# Fitting a helical minibinder to an orphan protein from Pseudomonadota

The site on this orphan protein from Pseudomonadota poses a problem of mixed chemistry. Arginines and histidines lie among hydrophobic strand residues and polar loops, so a binder must cover greasy surface while finding partners for the charged and polar groups beside it. No design here has been made or assayed, and all structures and binding effects are computed.

Target sequence: MKLINSVIYSSFISYLFISATQAAADPICDVTAQSFAHIQQRHCTAGVQASQFLPQYCATIQDAQQFCEQVQNATNKSRTVQPDSRIRYDANLGMVVGTQQEKCARLIIKPNGEVVTQFPELNGAPGNCF

Starting binder, 76 residues: QQQQELERLARELQQLIDRKARRYARQQNYTAFQQYDIEEDLGHARYYLQKGRRAGDPDRARAYYEKGLKILRQAQ

In silico complex, binder last:
């Protein structure tokens, strides 16, 4: 009867493992024409005081799309679900991405994956980059 | 004189941070873009206030305070 207990235990562990590890993956970020225009105007425009991307990260919508995927795929990141269900990523990308030598970035997506914004983030800013 | 000017800049930046934070907290018709832009601007202004207070060099402290002020004055 020892084998029956082992099978039950194995089934229970598999069930718990599925429950613990099968939380829905975040949707792949999606830079829309509207969000790209916003990102470009605020973070890729000379004279604007907000943080500024190096040009290769926002010259085209494809550049912005590749960047948000880099943030989502970064191993050195934190993830916060906001009260309105938006998902915030704060990532240390290990390379300079902004004109003030920023190596970190913040990405905010809606639950459906739509990008709200992304920008270079200051290293060592409180709560922002590790 | 330089110390008094630095103290004035720090107070001005702190006051502007507090006013914009209170306005943001009371206003409810912001778009999602506006919400994150305001939160970003406040966060960076607080960062520069902190950097200015910790700077040992008065010229660097002034530059930090002035950057924080520029961010918030340009912000809506």
């Amino acid at each position: 009867m020892k084998l029956i207990n082992s099978v039950i235990y194995s089934s229970f562990i598999s069930y718990l493992f599925i429950s613990a590890t099968q939380a829905a993956a975040d949707p792949i970020c999606d830079v829309t024409a509207q969000s790209f225009a916003h990102i470009q105007q605020r973070h890729c425009t000379a004279g604007v005081q907000a943080s500024q991307f190096l040009p290769q990260y926002c010259a085209t919508i494809q550049d912005a799309q590749q960047f948000c995927e880099q943030v989502q795929n970064a191993t050195n990141k934190s993830r916060t679900v906001q009260p309105d269900s938006r998902i915030r990523y704060d990532a240390n990308l290990g390379m300079v991405v902004g004109t003030q030598q920023e190596k970190c970035a913040r990405l905010i997506i809606k639950p459906n994956g739509e990008v709200v914004t992304q920008f270079p983030e200051l290293n060592g800013a409180p709560g922002n980059c590790f | 004189q330089q110390q008094q000017e630095l103290e004035r800049l720090a107070r001005e930046l702190q006051q502007l941070i507090d006013r914009k934070a209170r306005r943001y907290a009371r206003q409810q018709n912001y778009t999602a873009f506006q919400q994150y832009d305001i939160e970003e601007d406040l966060g960076h202004a607080r960062y520069y206030l902190q950097k200015g207070r910790r700077a040992g060099d008065p010229d660097r402290a002034r530059a930090y305070y002035e950057k924080g002020l520029k961010i918030l004055r340009q912000a809506q």

The binder faces the target with helix 2, which includes positions 32 to 48, and helix 3, which includes 59 to 74. Each trial modifies the current lead, initially the starting design, and is compared with it. Residues belong to the binder unless marked as the target's.

## Trial 1: D37V/E40Q

D37 and E40 both form salt bridges with target R42. D37 also hydrogen-bonds to target H38, and E40 rests against target F119. Replacing both is predicted to diminish binding. The variant has no reliable placement, plausibly because two negative charges beside the arginine are gone.

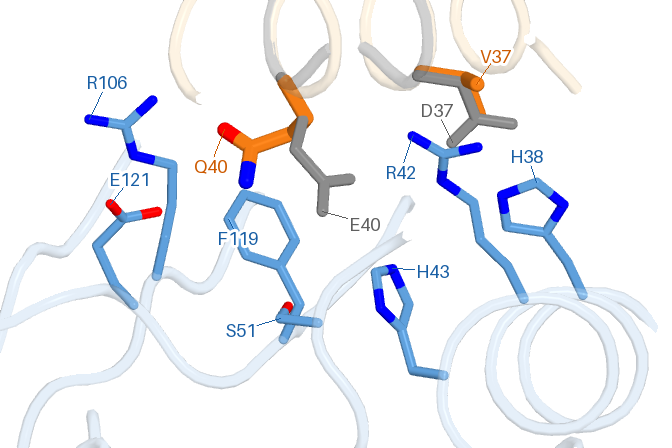
D37V/E40Q overlaid on the earlier pose near target H38, R42 and F119, with old side chains gray, new ones orange and target residues blue. Throughout, dashed lines are the polar contacts of just the one model drawn; the discussion ignores those that don't recur across predictions.

## Trial 2: F33Q/Q74E

F33 lies against target Q34, H38 and V116, while Q74 hydrogen-bonds to the target backbone at G47 and Q49. Predicted binding diminishes, and the pose becomes uncertain. Glutamate cannot donate hydrogen bonds as glutamine does, but the lost aromatic ring could also matter.

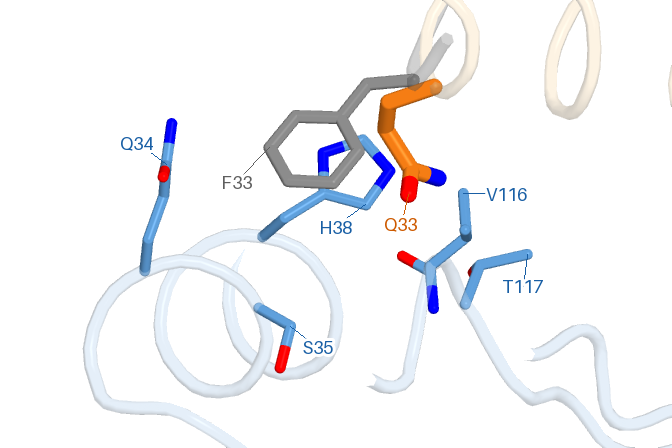
F33Q overlaid on the earlier pose beside target Q34, H38 and V116.

## Trial 3: Y36F/Y47F

Y36 covers target R86, I108 and V116, and Y47 meets target L122, A125 and P126. Removing both hydroxyls is predicted to diminish binding, leaving no dependable pose. The old contacts do not explain this, since phenylalanine should pack similarly.

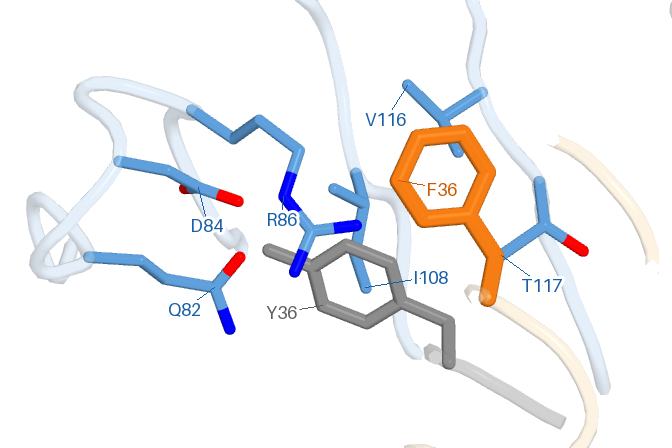
Y36F beside target R86, I108 and V116.

## Trial 4: D37H/Y47R

These changes replace an acid paired with target R42 and a ring resting on the target's L122 loop. The pair is predicted to diminish binding. No clear pose emerges; lost charge pairing and poorer hydrophobic packing are both possible causes.

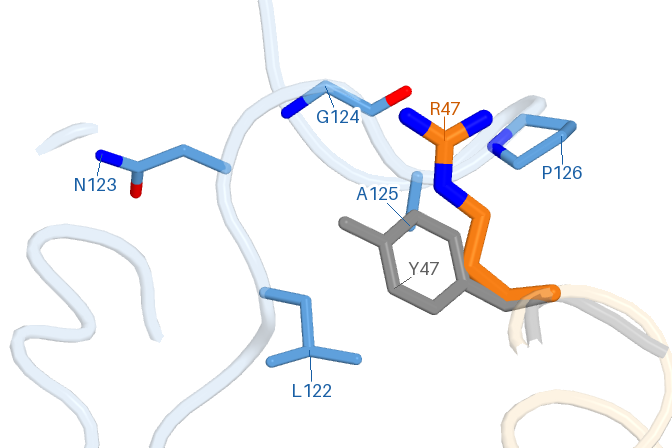
Y47R overlaid on the earlier pose near target L122, A125 and P126.

## Trial 5: D37N/E40R

Two partners of target R42 become an amide and a base. Binding is predicted to diminish, and the binder's position is unresolved. Asparagine keeps aspartate's shape without its charge, and R40 would probably repel the target arginine.

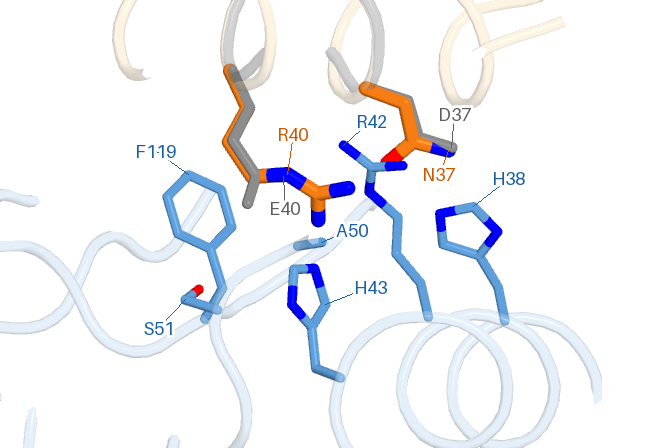
D37N/E40R overlaid on the earlier pose around target H38, R42 and F119.

## Trial 6: Q35K/Y36E/K70Q

Q35 only grazes target D84 and R86, Y36 lies across target R86, I108 and V116, and K70 leans on target Q49. Together the changes are predicted to boost binding greatly, and this variant becomes the current lead.

K35 forms a salt bridge with target D84. E36 forms one with target R86 and hydrogen-bonds to target Q82, while keeping the hydrophobic contacts. Q70 still touches target Q49, and A32 now reaches target V116. The new charge pairs probably help, though no single change is isolated.

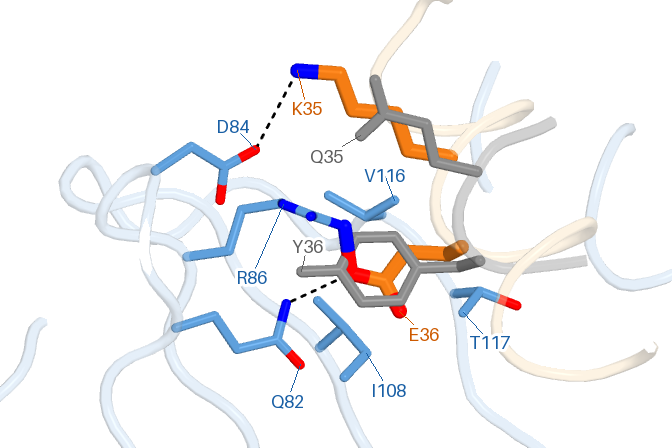
Q35K/Y36E beside target Q82, D84, R86 and I108.

## Trial 7: D37S/D41W/Q74N

D37 and D41 pair with target R42, and Q74 holds the target's loop backbone. A steep fall in binding is predicted, with no settled pose. Two acids disappear, and the shorter asparagine may not reach the loop.

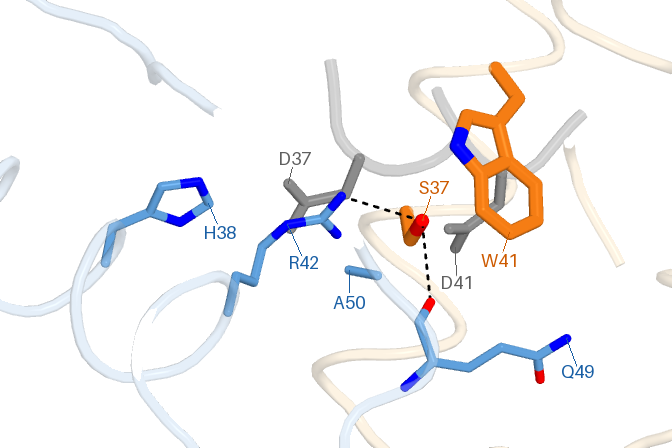
D37S/D41W near target H38, R42 and Q49.

## Trial 8: E40V/I71S

E40 contacts target R42 and F119, whereas I71 only brushes target Q49. This combination is predicted to diminish binding sharply. The model cannot place it reliably. The missing salt bridge is one likely cause, and serine may also loosen the binder's own packing.

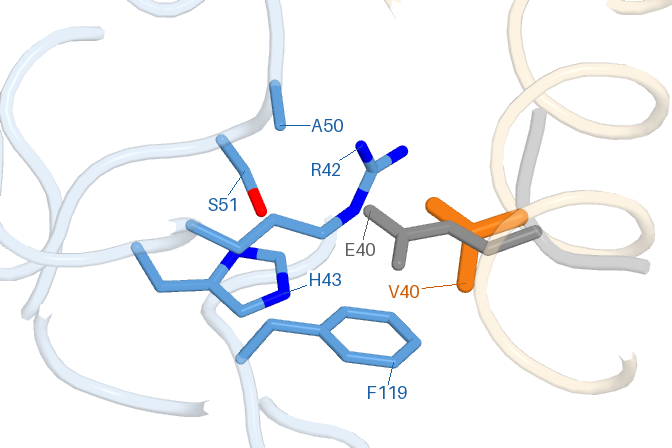
E40V beside target R42, H43 and F119.

## Trial 9: D37L/E40R

Leucine and arginine replace two acids bridged to target R42. Predicted binding is greatly diminished and the pose is indeterminate. As in trials 1 and 5, the likely problem is too little negative charge facing the arginine.

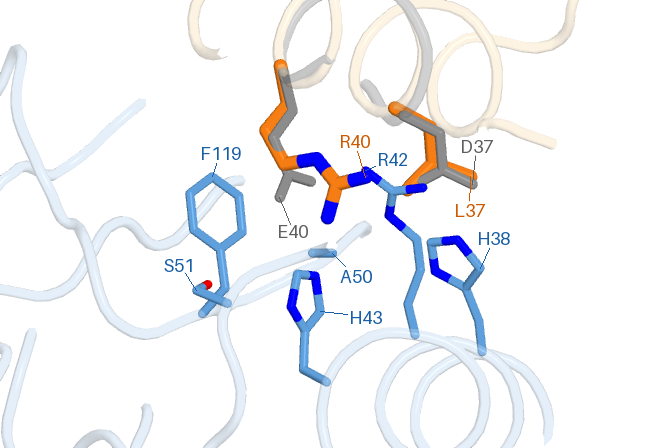
D37L/E40R overlaid on the earlier pose near target H38, R42 and F119.

## Trial 10: E36L/D59G

E36 engages target Q82 and R86 and the neighboring hydrophobic residues, while D59 has no lasting target contact. The changes are predicted to diminish binding severely, and no trustworthy pose remains. Leucine cannot reproduce the polar interactions, and glycine may destabilize helix 3.

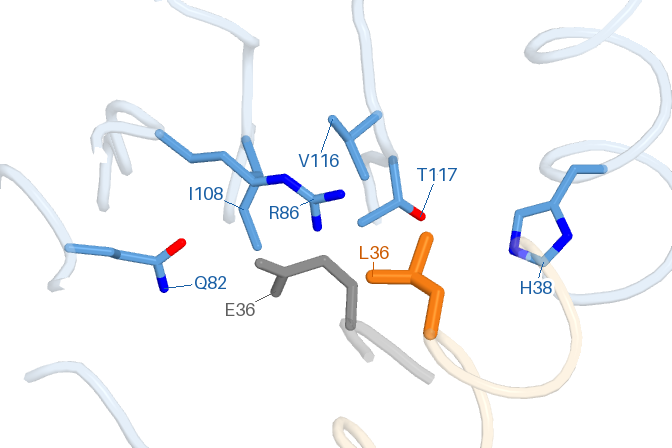
E36L among target Q82, R86, I108 and V116.

## Trial 11: K35I/K67E

K35 pairs with target D84, and K67 hydrogen-bonds to target Q49. Exchanging these lysines is predicted to diminish binding. I35 merely skims target R86, and E67 makes no steady contact, so either lost interaction could be responsible.

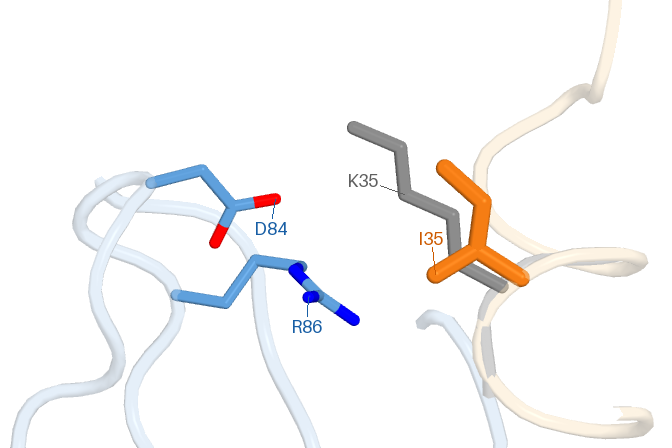
K35I beside target D84 and R86.

## Trial 12: E40R/H44D

E40 pairs with target R42, and H44 hydrogen-bonds to target E121. The prediction is greatly diminished binding, without a well-defined pose. Both changes would bring like charges together, a plausible source of repulsion.

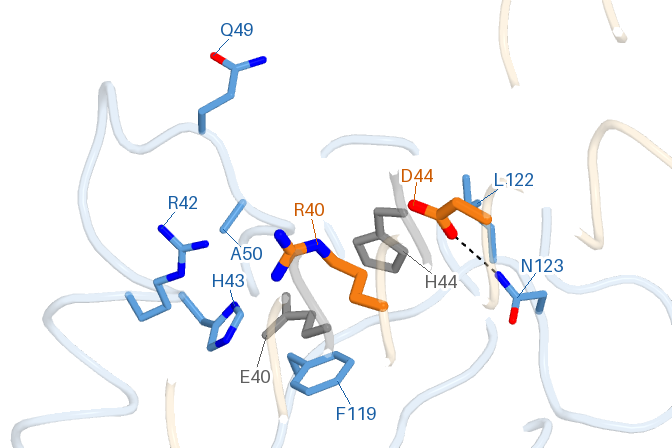
E40R/H44D near target R42, H43, F119 and L122.

## Trial 13: E36Y/Q70K

Two starting residues return, replacing the glutamate bridged to target R86 and the glutamine touching target Q49. The reversal is predicted to diminish binding.

Y36 hydrogen-bonds to target Q82 and D84 but cannot form a salt bridge. A32 loses target V116 and K35 stops packing against target R86, although H44 gains target F119. Since K70 keeps the contact with target Q49, position 36 is the likelier cause.

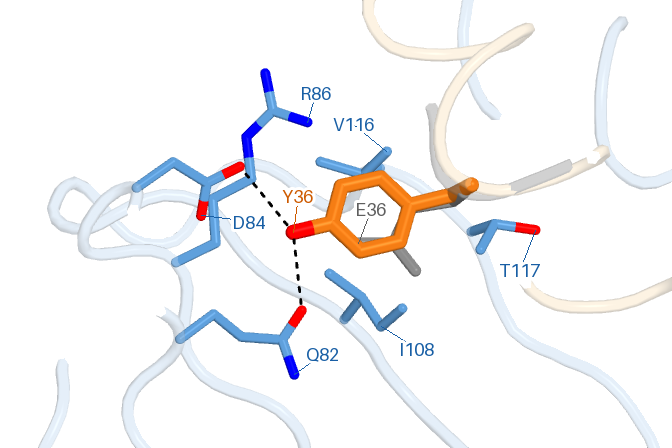
E36Y beside target Q82, D84, R86 and V116.

## Trial 14: F33M/K67E

F33 touches target Q34, S35, H38 and V116, and K67 hydrogen-bonds to target Q49. Predicted binding is essentially unchanged, and the current lead stays.

M33 covers the same residues, suggesting that a ring is unnecessary. E67 hardly reaches target Q49, Y48 loses target L122, and Q74 loses its bond to target G47. Unless methionine compensates for E67, this result points toward K35I as the cost in trial 11.

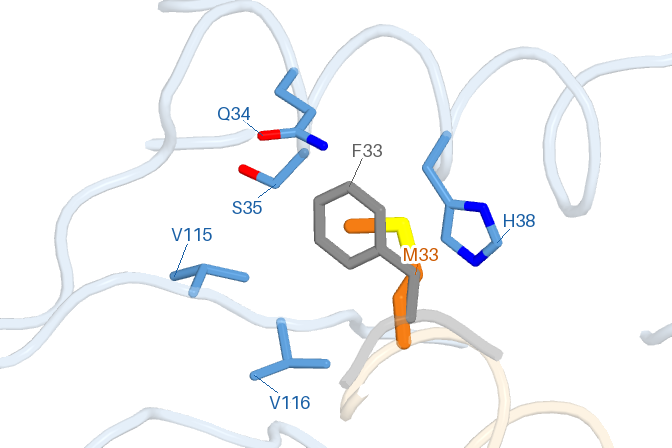
F33M against target Q34, S35, H38 and V116.

## Trial 15: F33Q/Q70K

Glutamine replaces the ring lying against target H38 and V116, and lysine replaces the glutamine beside target Q49. This pair is predicted to boost binding and is carried forward as the current lead.

Q33 still touches target H38 and V116 and adds a hydrogen bond to the latter's backbone, while K70 rests on target Q49. The added bond may explain the gain. F33Q also appeared in trial 2, so that loss may reflect Q74E or the different background.

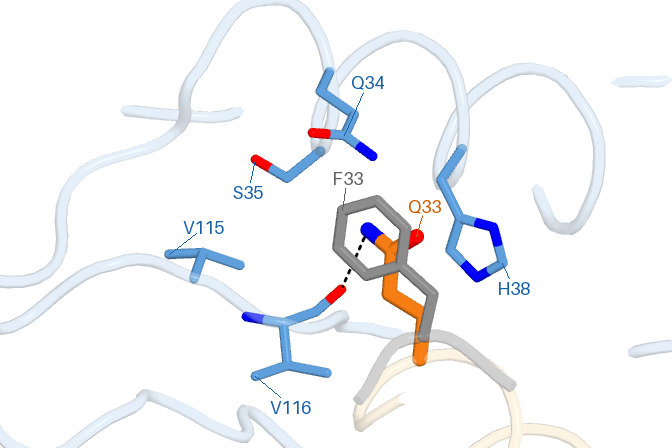
F33Q beside target S35, H38 and V116.

## Trial 16: D37E/D41S/K70L

D37 and D41 form salt bridges with target R42, and K70 contacts target Q49. Binding is predicted to diminish greatly, with the pose left in doubt. E37 preserves the charge, but its extra length may fit poorly; the other two changes could equally be responsible.

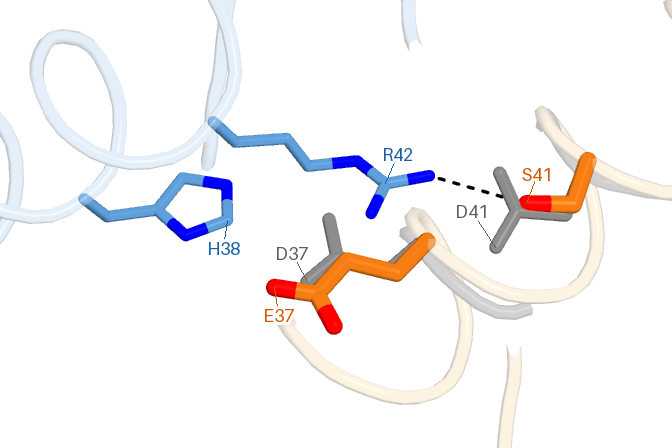
D37E/D41S beside target H38 and R42.

## Trial 17: D59E/I71L

D59 makes no persistent target contact, and I71 rests against target Q49. These conservative changes are predicted to boost binding, giving a new current lead.

E59 likewise makes no steady contact, and L71 still touches target Q49. Elsewhere, Q33 and E40 gain hydrogen bonds to target H38 and H43 respectively, and A32 meets target R86, while K67 loses its bonds to target Q49. The benefit may be indirect: glutamate and leucine favor helices more than the residues they replace.

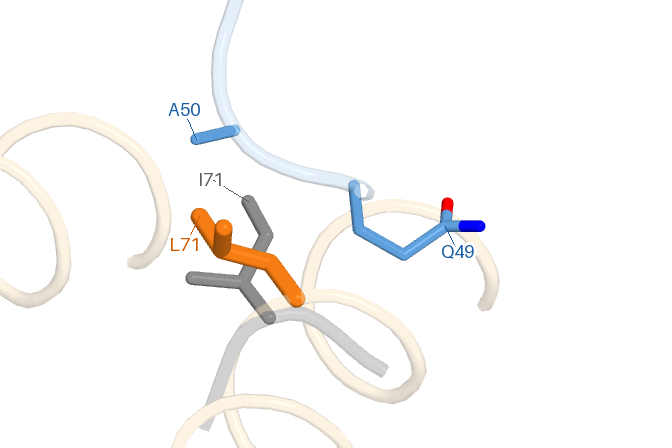
I71L beside target Q49 and A50.

## Trial 18: E36Y/K67Y/Q74W

E36 pairs with target R86, K67 now hydrogen-bonds to target Q100, and Q74 binds the target's loop backbone. Three aromatic replacements are predicted to diminish binding drastically. No credible pose results, perhaps because a salt bridge is lost and bulky rings crowd the polar loops.

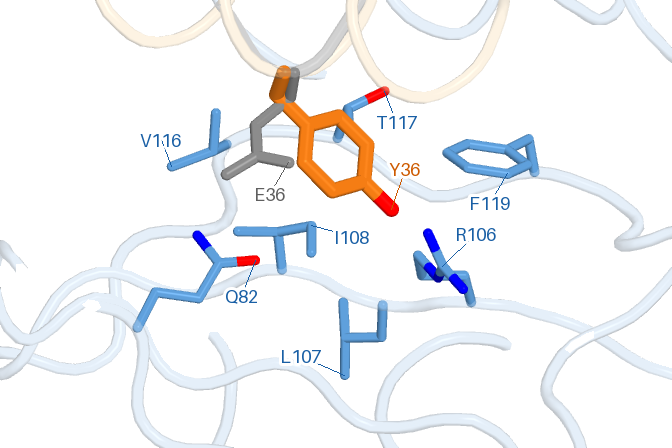
E36Y overlaid on the earlier pose near target Q82, I108 and V116.

## Trial 19: E36D/H44Q/Q74E

E36 reaches target Q82 and R86, H44 touches target F119, E121 and L122, and Q74 bonds to the backbone of target G47 and Q49. Predicted binding diminishes greatly, and the placement is uncertain. Aspartate may be too short, glutamine lacks histidine's flat ring, and E74 gives up a hydrogen-bond donor; their effects cannot be separated.

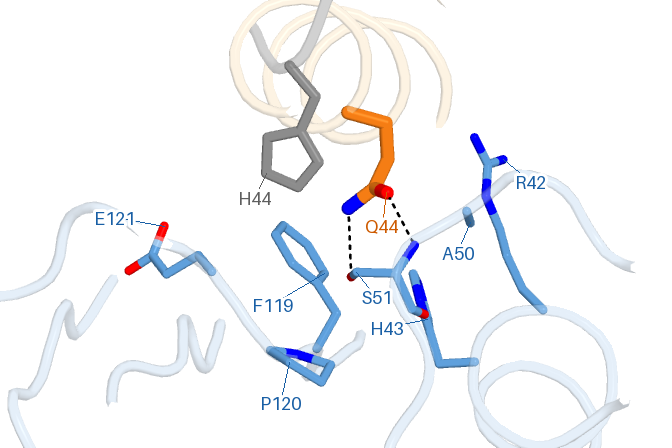
H44Q near target F119, P120 and E121.

## What the predictions favor at this site

The best design comes from trial 17. It carries F33Q/Q35K/Y36E/D59E/I71L and is predicted to bind far better than the start, with a well-defined modelled interface.

Final sequence: QQQQELERLARELQQLIDRKARRYARQQNYTAQQKEDIEEDLGHARYYLQKGRRAGDPERARAYYEKGLKLLRQAQ

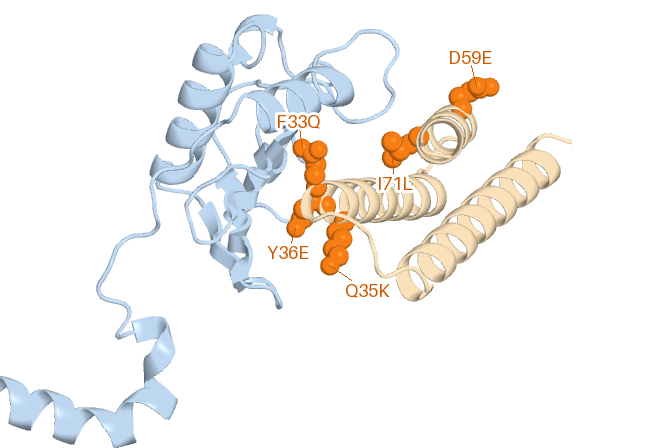
The final complex, with the target pale blue, the binder pale orange and side chains that differ from the start as orange spheres.

The predictions favor an acidic face on helix 2. D37, E40 and D41 surround target R42, and every variant that alters them fares worse, though always with more than one change. At position 36, glutamate seems to suit the mixed surface, pairing with target R86 and Q82 while its methylenes cover target I108 and V116. Glutamine at 33 supplies hydrogen bonds to target H38 and the V116 backbone. The case for K35 is less certain, since in the final model it lacks its bridge to target D84 and sits near the like-charged target R86.

Further along, H44, Y47 and Y48 lay rings against target L122, with H44 also engaging target F119 and E121. On helix 3, the models favor Q74 for bonding to the target's loop backbone, L71 beside target Q49, and E59 as a possible support for the helix. Position 67 appears more tolerant.

The predictions argue against removing acids or adding positive charge near target R42, placing an acid opposite target E121, and trading the polar contacts at 36 and 74 for hydrophobic bulk.